The starting design is a 114-residue nanobody, modelled against a helix and a strand of an XRE family transcriptional regulator from Pseudomonadota. The target sequence may cover just one domain of that protein.

Target: MRMRSELMMSLDDLIKKKAWTQAEAARHLGITQPRVSELVNGKIQLFSLDQLMTLLARAGYRVEMKVKKIRAQKRAA

Starting nanobody: QVQLQESGGGLVQAGGSLRLSCAASGSVSSRDIMGWYRQAPGKQREFVAISRVVVTIYAGSVKGRFTISRDNAKNTVYLQMNSLEPEDTAVYYCNVSGRNNNYWGQGTQVTVSA

This is the structural model for those sequences.
């Protein structure tokens, strides 16, 4: 939950900083406009960690996560 | 109110390194997003890097060359820029963003000569 929340808040912040409409965000993220609406409205339960990582990668971003006691679980999200 | 003071910009040759600092005066939560954006002449401001509690995100164009770090005790965010290229020339802006706030610094110029 914490990792997904961090990624969703960060992605929402990036969308806002770009001043993208939902249609523009959908195009850049490679998803539908309804899916963008779910993202910006914080419907975290509808997104997996893997899906959020994939969205960031499609937008051309690189994500690093800090895991204090366990290695990052990129393939086990 | 939060005021942001960037430092560390300057002129450097291609292949060189610079370290930017941004000190926040005022109340900044460890849960706030701190980050760097840049604006080259004639271009829109573009994302460089952000850091929150456990997540760090970089623009693909700076992948592996730039490293963001943060010292919450000093309310300061850093950007270590290595292997600088002329295309990195821009004014670099510090940003602090939270639930109800969004603060920008005045920017620091970074110029990379060929």

Residues are numbered sequentially along each chain, with no antibody numbering scheme. All structures and all effects on binding described here are computed, and none comes from an experiment.

CDR2 makes much of the contact. The nanobody's V54, T56, Y58 and G60 pair backbone to backbone with the target's K66, E64, R62 and G60, while its V55 and I57 rest against the target's L7 and L56, respectively. Along the target's N-terminal helix, the nanobody's R52 forms a salt bridge with E6, its F47 covers L14, and its CDR3 hydrogen-bonds to D13 and K17.

Tighter or looser binding after V55→R? This CDR2 valine lies against the target's E6 and L7, and its backbone hydrogen-bonds to E6.

Prediction: much looser. The mutant has no reliable docked position, so its contacts are unknown. Although an arginine might seem a natural partner for E6, the likely problem is that it brings a long, charged side chain into a greasy spot beside L7.

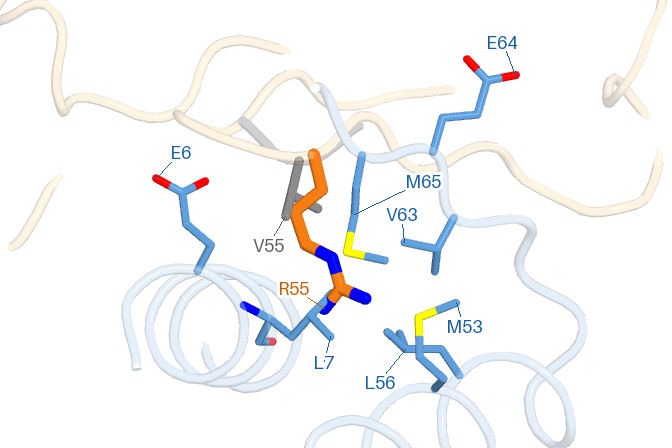
V55→R laid onto the earlier design's pose near target E6, L7, V63 and M65, with the old side chain in gray, the new one in orange and target residues in blue. Each close-up shows one of several predicted models, with close polar atoms joined by dashes; the text goes by what most predictions agree on, which may be fewer bonds.

Should N95→A go into an affinity-maturation round? N95, in CDR3, hydrogen-bonds to the target's K17.

Prediction: no, it seems to undermine binding. The modelled placement becomes uncertain. An alanine side chain cannot accept a hydrogen bond from lysine, so the loss of that link is a plausible cause.

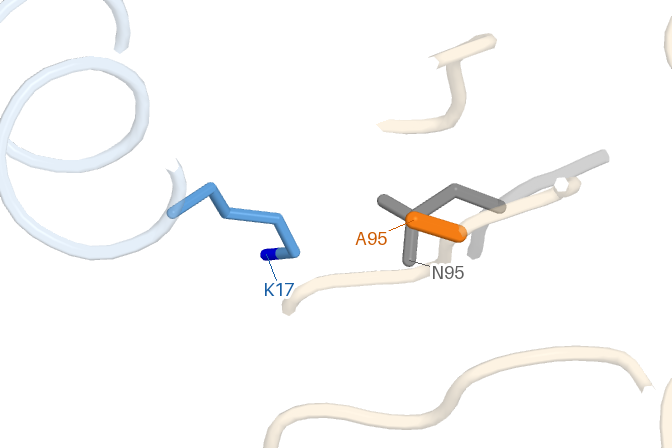
N95→A, shown with target K17.

If V54→L + V55→I went into the nanobody, would the complex be more or less stable? V54 touches the target's M3 and E6, with backbone hydrogen bonds to E6 and K66. V55 sits on E6 and L7.

Prediction: more stable. L54 keeps the valine's contacts and reaches the target's R2, while I55 extends to M3 and V63. The nanobody's S51 and the backbone of its R52 also gain hydrogen bonds to K66. Slightly larger hydrophobic side chains probably fill the space better, though neither replacement can be credited alone. Both are kept, making this the best design so far.

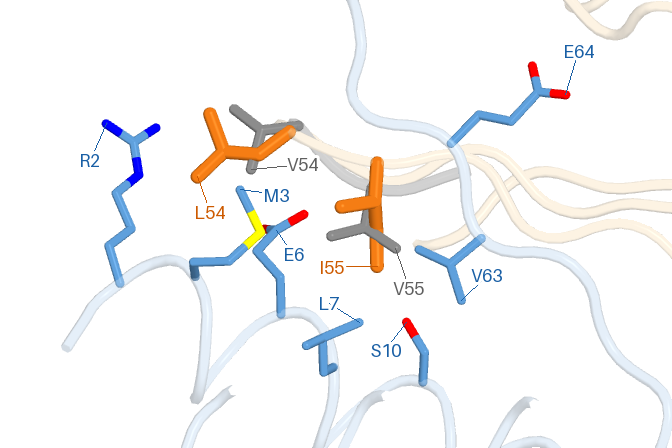
V54→L + V55→I, shown with target R2, M3, E6, L7 and V63.

Does I55→Q strengthen or weaken the complex? The isoleucine nestles among the target's M3, E6, L7 and V63.

Prediction: it weakens it severely. No convincing binding arrangement emerges. Glutamine is uncharged, so together with the arginine result this suggests that polarity itself is unwelcome here. A buried amide needs hydrogen-bond partners, which these mostly oily neighbours are poorly placed to supply.

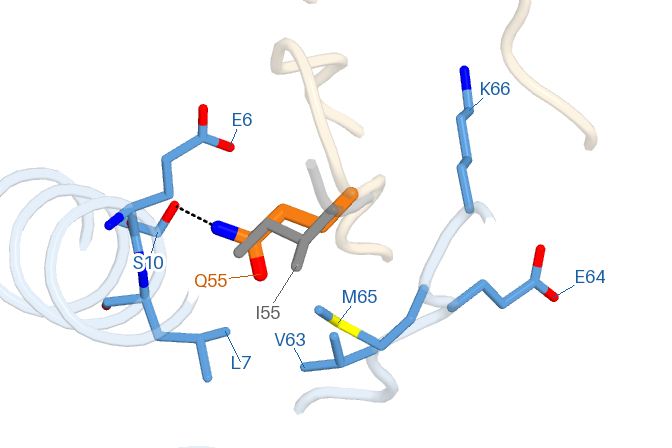
I55→Q, shown with target E6, L7, V63 and M65.

Tighter or looser binding after T56→L? In the best design so far, this CDR2 threonine hydrogen-bonds to the backbone of the target's E64 through both its own backbone and its hydroxyl, and it leans on K66.

Prediction: neither, really. Leucine gives up the hydroxyl's bond but retains the backbone pairing and the K66 contact. Nearby, the nanobody's I55 gains a backbone bond to E6 and its I57 loses touch with L14. The backbone seems to be what counts at position 56, and the threonine stays.

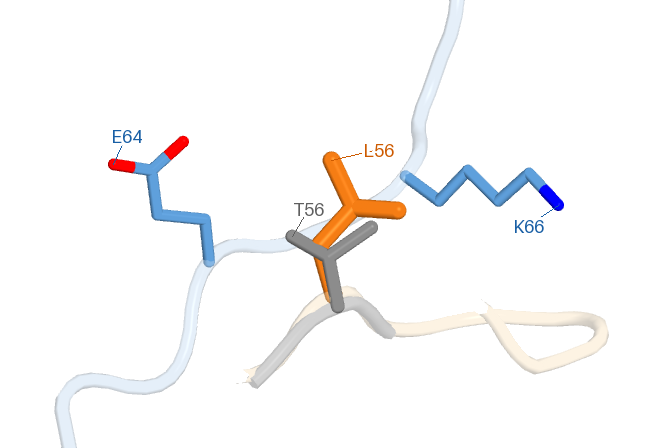
T56→L, shown with target E64 and K66.

Does V53→G + I55→E belong in a maturation round? V53, in CDR2, makes a backbone hydrogen bond to the target's E6, and I55 fills the space by M3, E6, L7 and V63.

Prediction: no, it seems to damage binding badly. The mutant cannot be placed on the target with any certainty. A glutamate among hydrophobic residues and beside the acidic E6 is a likely liability, but glycine could also loosen the loop, and the two effects cannot be separated.

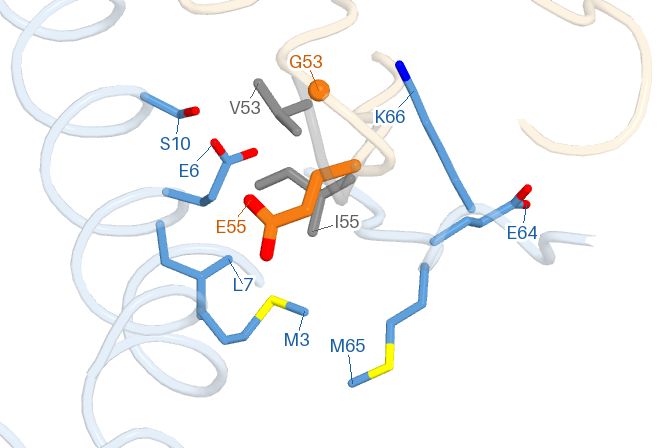
V53→G + I55→E laid onto the earlier design's pose, near target M3, E6, L7 and M65.

With S51→V + Y58→T in CDR2, would the complex be more or less stable? S51 hydrogen-bonds to the target's K66. Y58 pairs with the backbone of R62 and lays its ring against E64.

Prediction: less stable. V51 only grazes K66, and the backbone of the nanobody's R52 loses its bond to that lysine. T58 keeps the pairing with R62 and adds a bond to its backbone, but no longer covers E64. The losses at K66, at E64 or at both could be responsible.

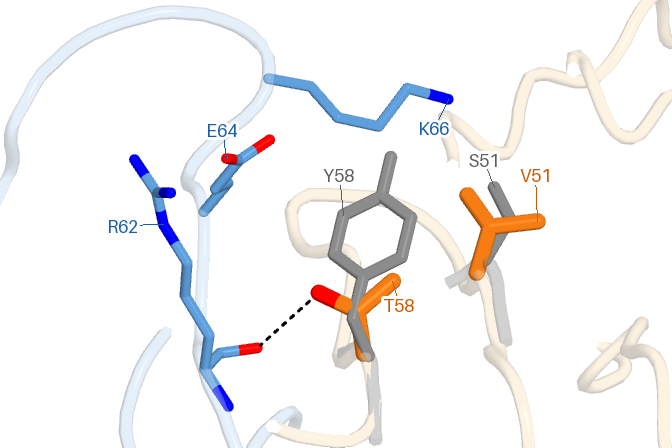
S51→V + Y58→T, shown with target R62, E64 and K66.

Does S97→A strengthen or weaken the complex? This CDR3 serine hydrogen-bonds to the target's D13.

Prediction: it does neither. Alanine makes no lasting contact with the target, while the nanobody's I55 picks up a backbone bond to E6 and its I57 slips off L14. The serine's bond may be worth little because water can serve D13 about as well. With nothing gained, S97 remains.

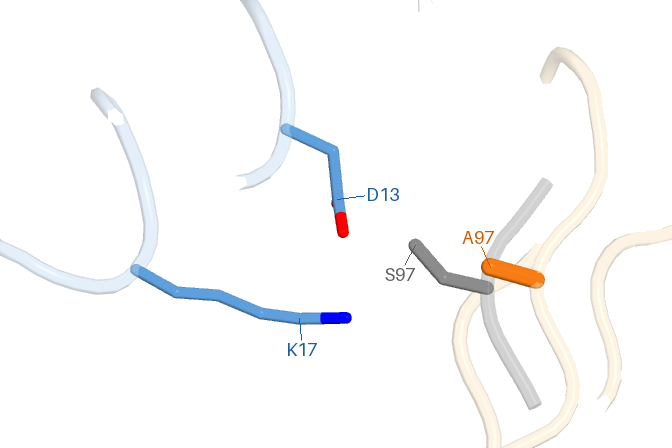
S97→A, shown with target D13 and K17.

Tighter or looser binding after I55→F? The isoleucine's neighbours on the target are M3, E6, L7 and V63.

Prediction: tighter. Phenylalanine keeps those neighbours, reaches M65 and makes a backbone hydrogen bond to E6. The gain comes even though the nanobody's R52 loses its salt bridge with E6 and its I57 loses contact with L14. The larger nonpolar ring probably fills the hollow between helix and strand more completely. F55 joins L54 in the best design so far.

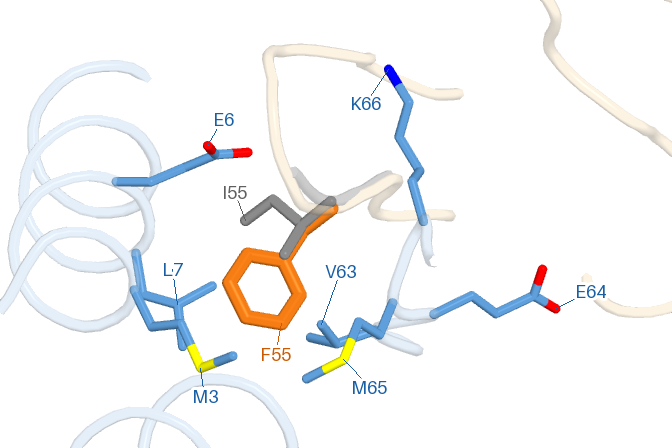
I55→F, shown with target M3, E6, L7, V63 and M65.

Should S51→D go into a maturation round? The serine hydrogen-bonds to the target's positively charged K66.

Prediction: no, it seems to undermine binding heavily. Aspartate does form a salt bridge with K66, and the nanobody's R52 gains a bond to the backbone of E6. But its I33 and S97 both let go of D13, and its I57 leaves L56. The new charge pair may come at the price of shifting the wider interface.

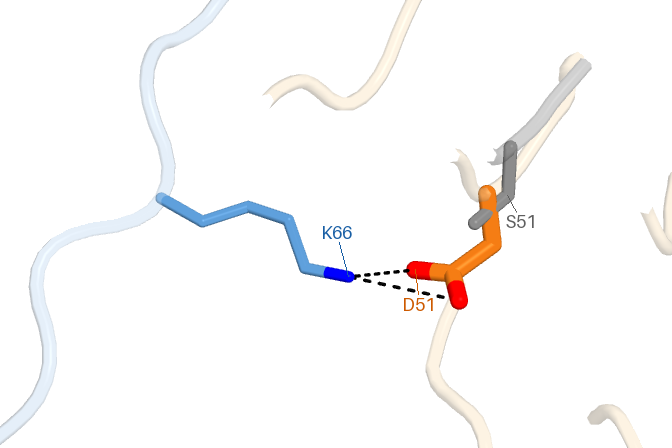
S51→D, shown with target K66.

If R52→G went in, would the complex be more or less stable? This CDR2 arginine now lies across the target's E6 and M9, with its backbone hydrogen-bonded to K66.

Prediction: about equally stable. Glycine preserves the backbone bond, and the nanobody's I33 gains contact with M9 and S10, perhaps making up for the missing side chain. The arginine is retained.

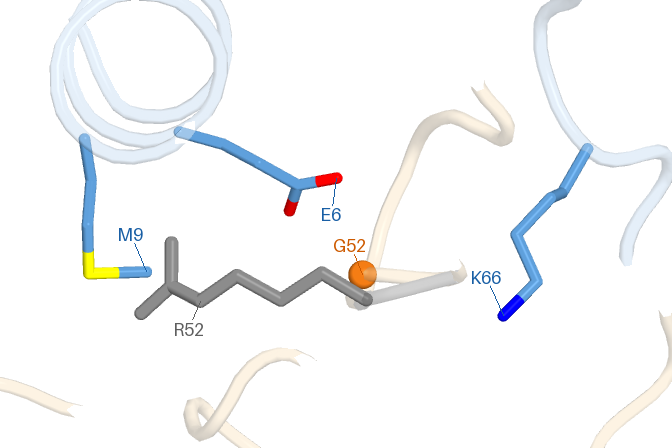
R52→G, shown with target E6, M9 and K66.

Does I33→T + F55→Y strengthen or weaken the complex? I33, in CDR1, rests on the target's D13. F55 is surrounded by M3, E6, L7, V63 and M65, with a backbone bond to E6.

Prediction: it weakens it greatly. The mutant has no dependable modelled position. Burying tyrosine's hydroxyl would fit the poor showing of other polar groups at position 55, but the loss of hydrophobic bulk at position 33 may contribute too.

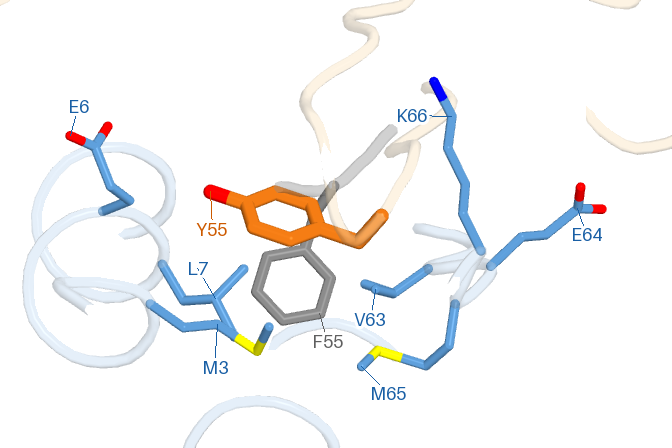
F55→Y, shown with target M3, E6, L7, V63 and M65.

Tighter or looser binding after R52→Y? The arginine's side chain touches the target's E6 and M9, and its backbone bonds to K66.

Prediction: far looser. There is no trustworthy docked structure to inspect. A rigid ring may fit poorly where a flexible arginine, or no side chain at all, is accommodated.

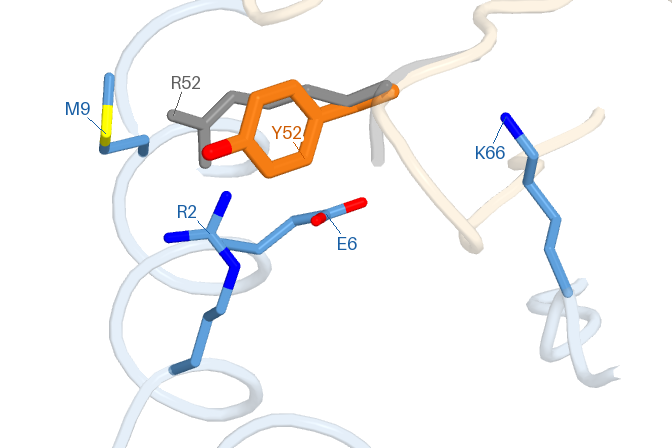
R52→Y laid onto the earlier design's pose, near target R2, E6, M9 and K66.

Is R52→A one for a maturation round? It replaces the same arginine, lying over the target's E6 and M9, with a methyl group.

Prediction: no, it seems to reduce binding sharply. Alanine still touches E6 and keeps the backbone bond to K66, losing only M9. Since glycine is tolerated, the contacts do not explain this drop, and no simple size rule describes position 52.

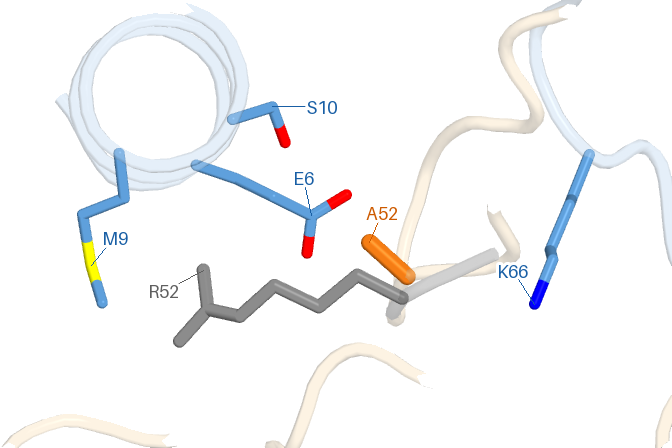
R52→A, shown with target E6, M9, S10 and K66.

Would T56→S make the complex more or less stable? The threonine pairs with the backbone of the target's E64 and touches K66.

Prediction: about equally stable. Serine holds the pairing but drops the K66 contact. The nanobody's R52 trades M9 for hydrogen bonds to S10 and the E6 backbone, its V53 loses the bond to E6, and its L54 leaves R2. As with leucine, the preserved backbone pairing probably explains the tolerance, and T56 stays.

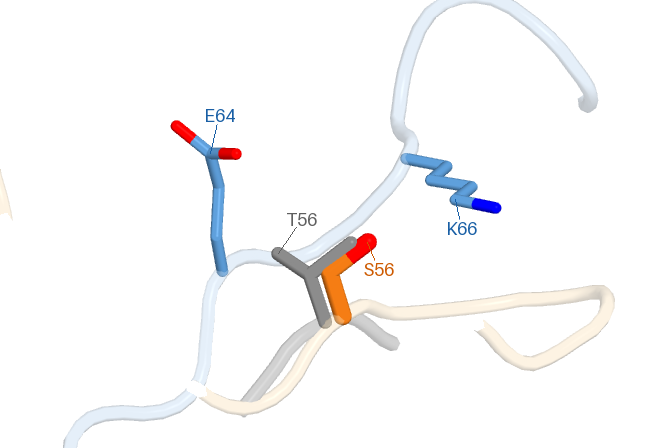
T56→S, shown with target E64 and K66.

Does L54→F strengthen or weaken the complex? The leucine covers the target's R2, M3 and E6, with backbone hydrogen bonds to E6 and K66.

Prediction: it strengthens it. Phenylalanine keeps all of these contacts, and its broad ring may cover the start of the helix better. The neighbours adjust too: the nanobody's F55 reaches L49, and its R52 exchanges M9 for bonds to S10 and the E6 backbone, while its T56 comes off K66. The replacement is kept.

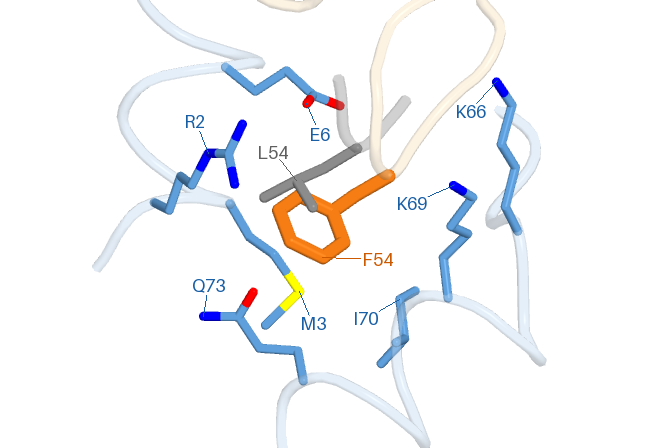
L54→F, shown with target R2, M3, E6 and K66.

This mutant is the best design overall. It differs from the start only by V54→F + V55→F, yet is predicted to bind far better, with a confidently modelled interface.

Final nanobody: QVQLQESGGGLVQAGGSLRLSCAASGSVSSRDIMGWYRQAPGKQREFVAISRVFFTIYAGSVKGRFTISRDNAKNTVYLQMNSLEPEDTAVYYCNVSGRNNNYWGQGTQVTVSA

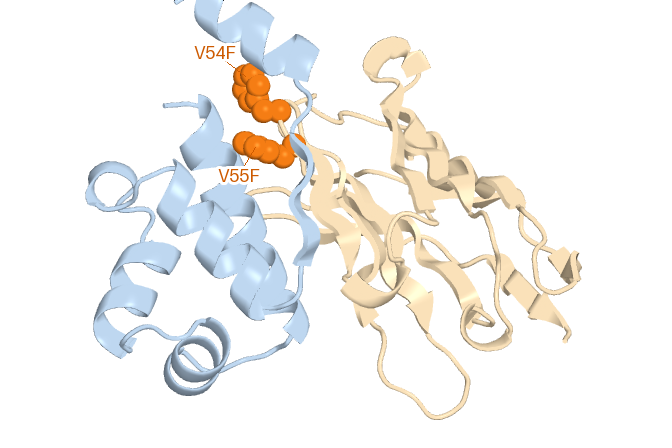
The whole final complex, with the target in pale blue, the nanobody in pale orange and the side chains that differ from the start as orange spheres.

For this target, the predictions favor hydrophobic bulk on a CDR2 that pairs with the target's strand. Nanobody position 55 matters most clearly: phenylalanine suits the hollow lined by the target's M3, L7, L49, V63 and M65, and every mutant with a polar or charged group there fares much worse. Position 54 also favors phenylalanine, over the target's R2, M3 and E6.

The backbone pairing through nanobody positions 54, 56, 58 and 60 looks worth preserving, with position 56 accepting threonine, serine or leucine. The predictions also favor an asparagine at 95 to meet the target's K17 and a small, neutral serine at 51 beside its K66, whereas the hydroxyl at 97 appears dispensable. I33 and Y58 are sensible to keep, though neither is tested alone. At 52, arginine or glycine is preferred, and alanine and tyrosine are best avoided. So is aspartate at 51, where a new salt bridge comes with much weaker predicted binding.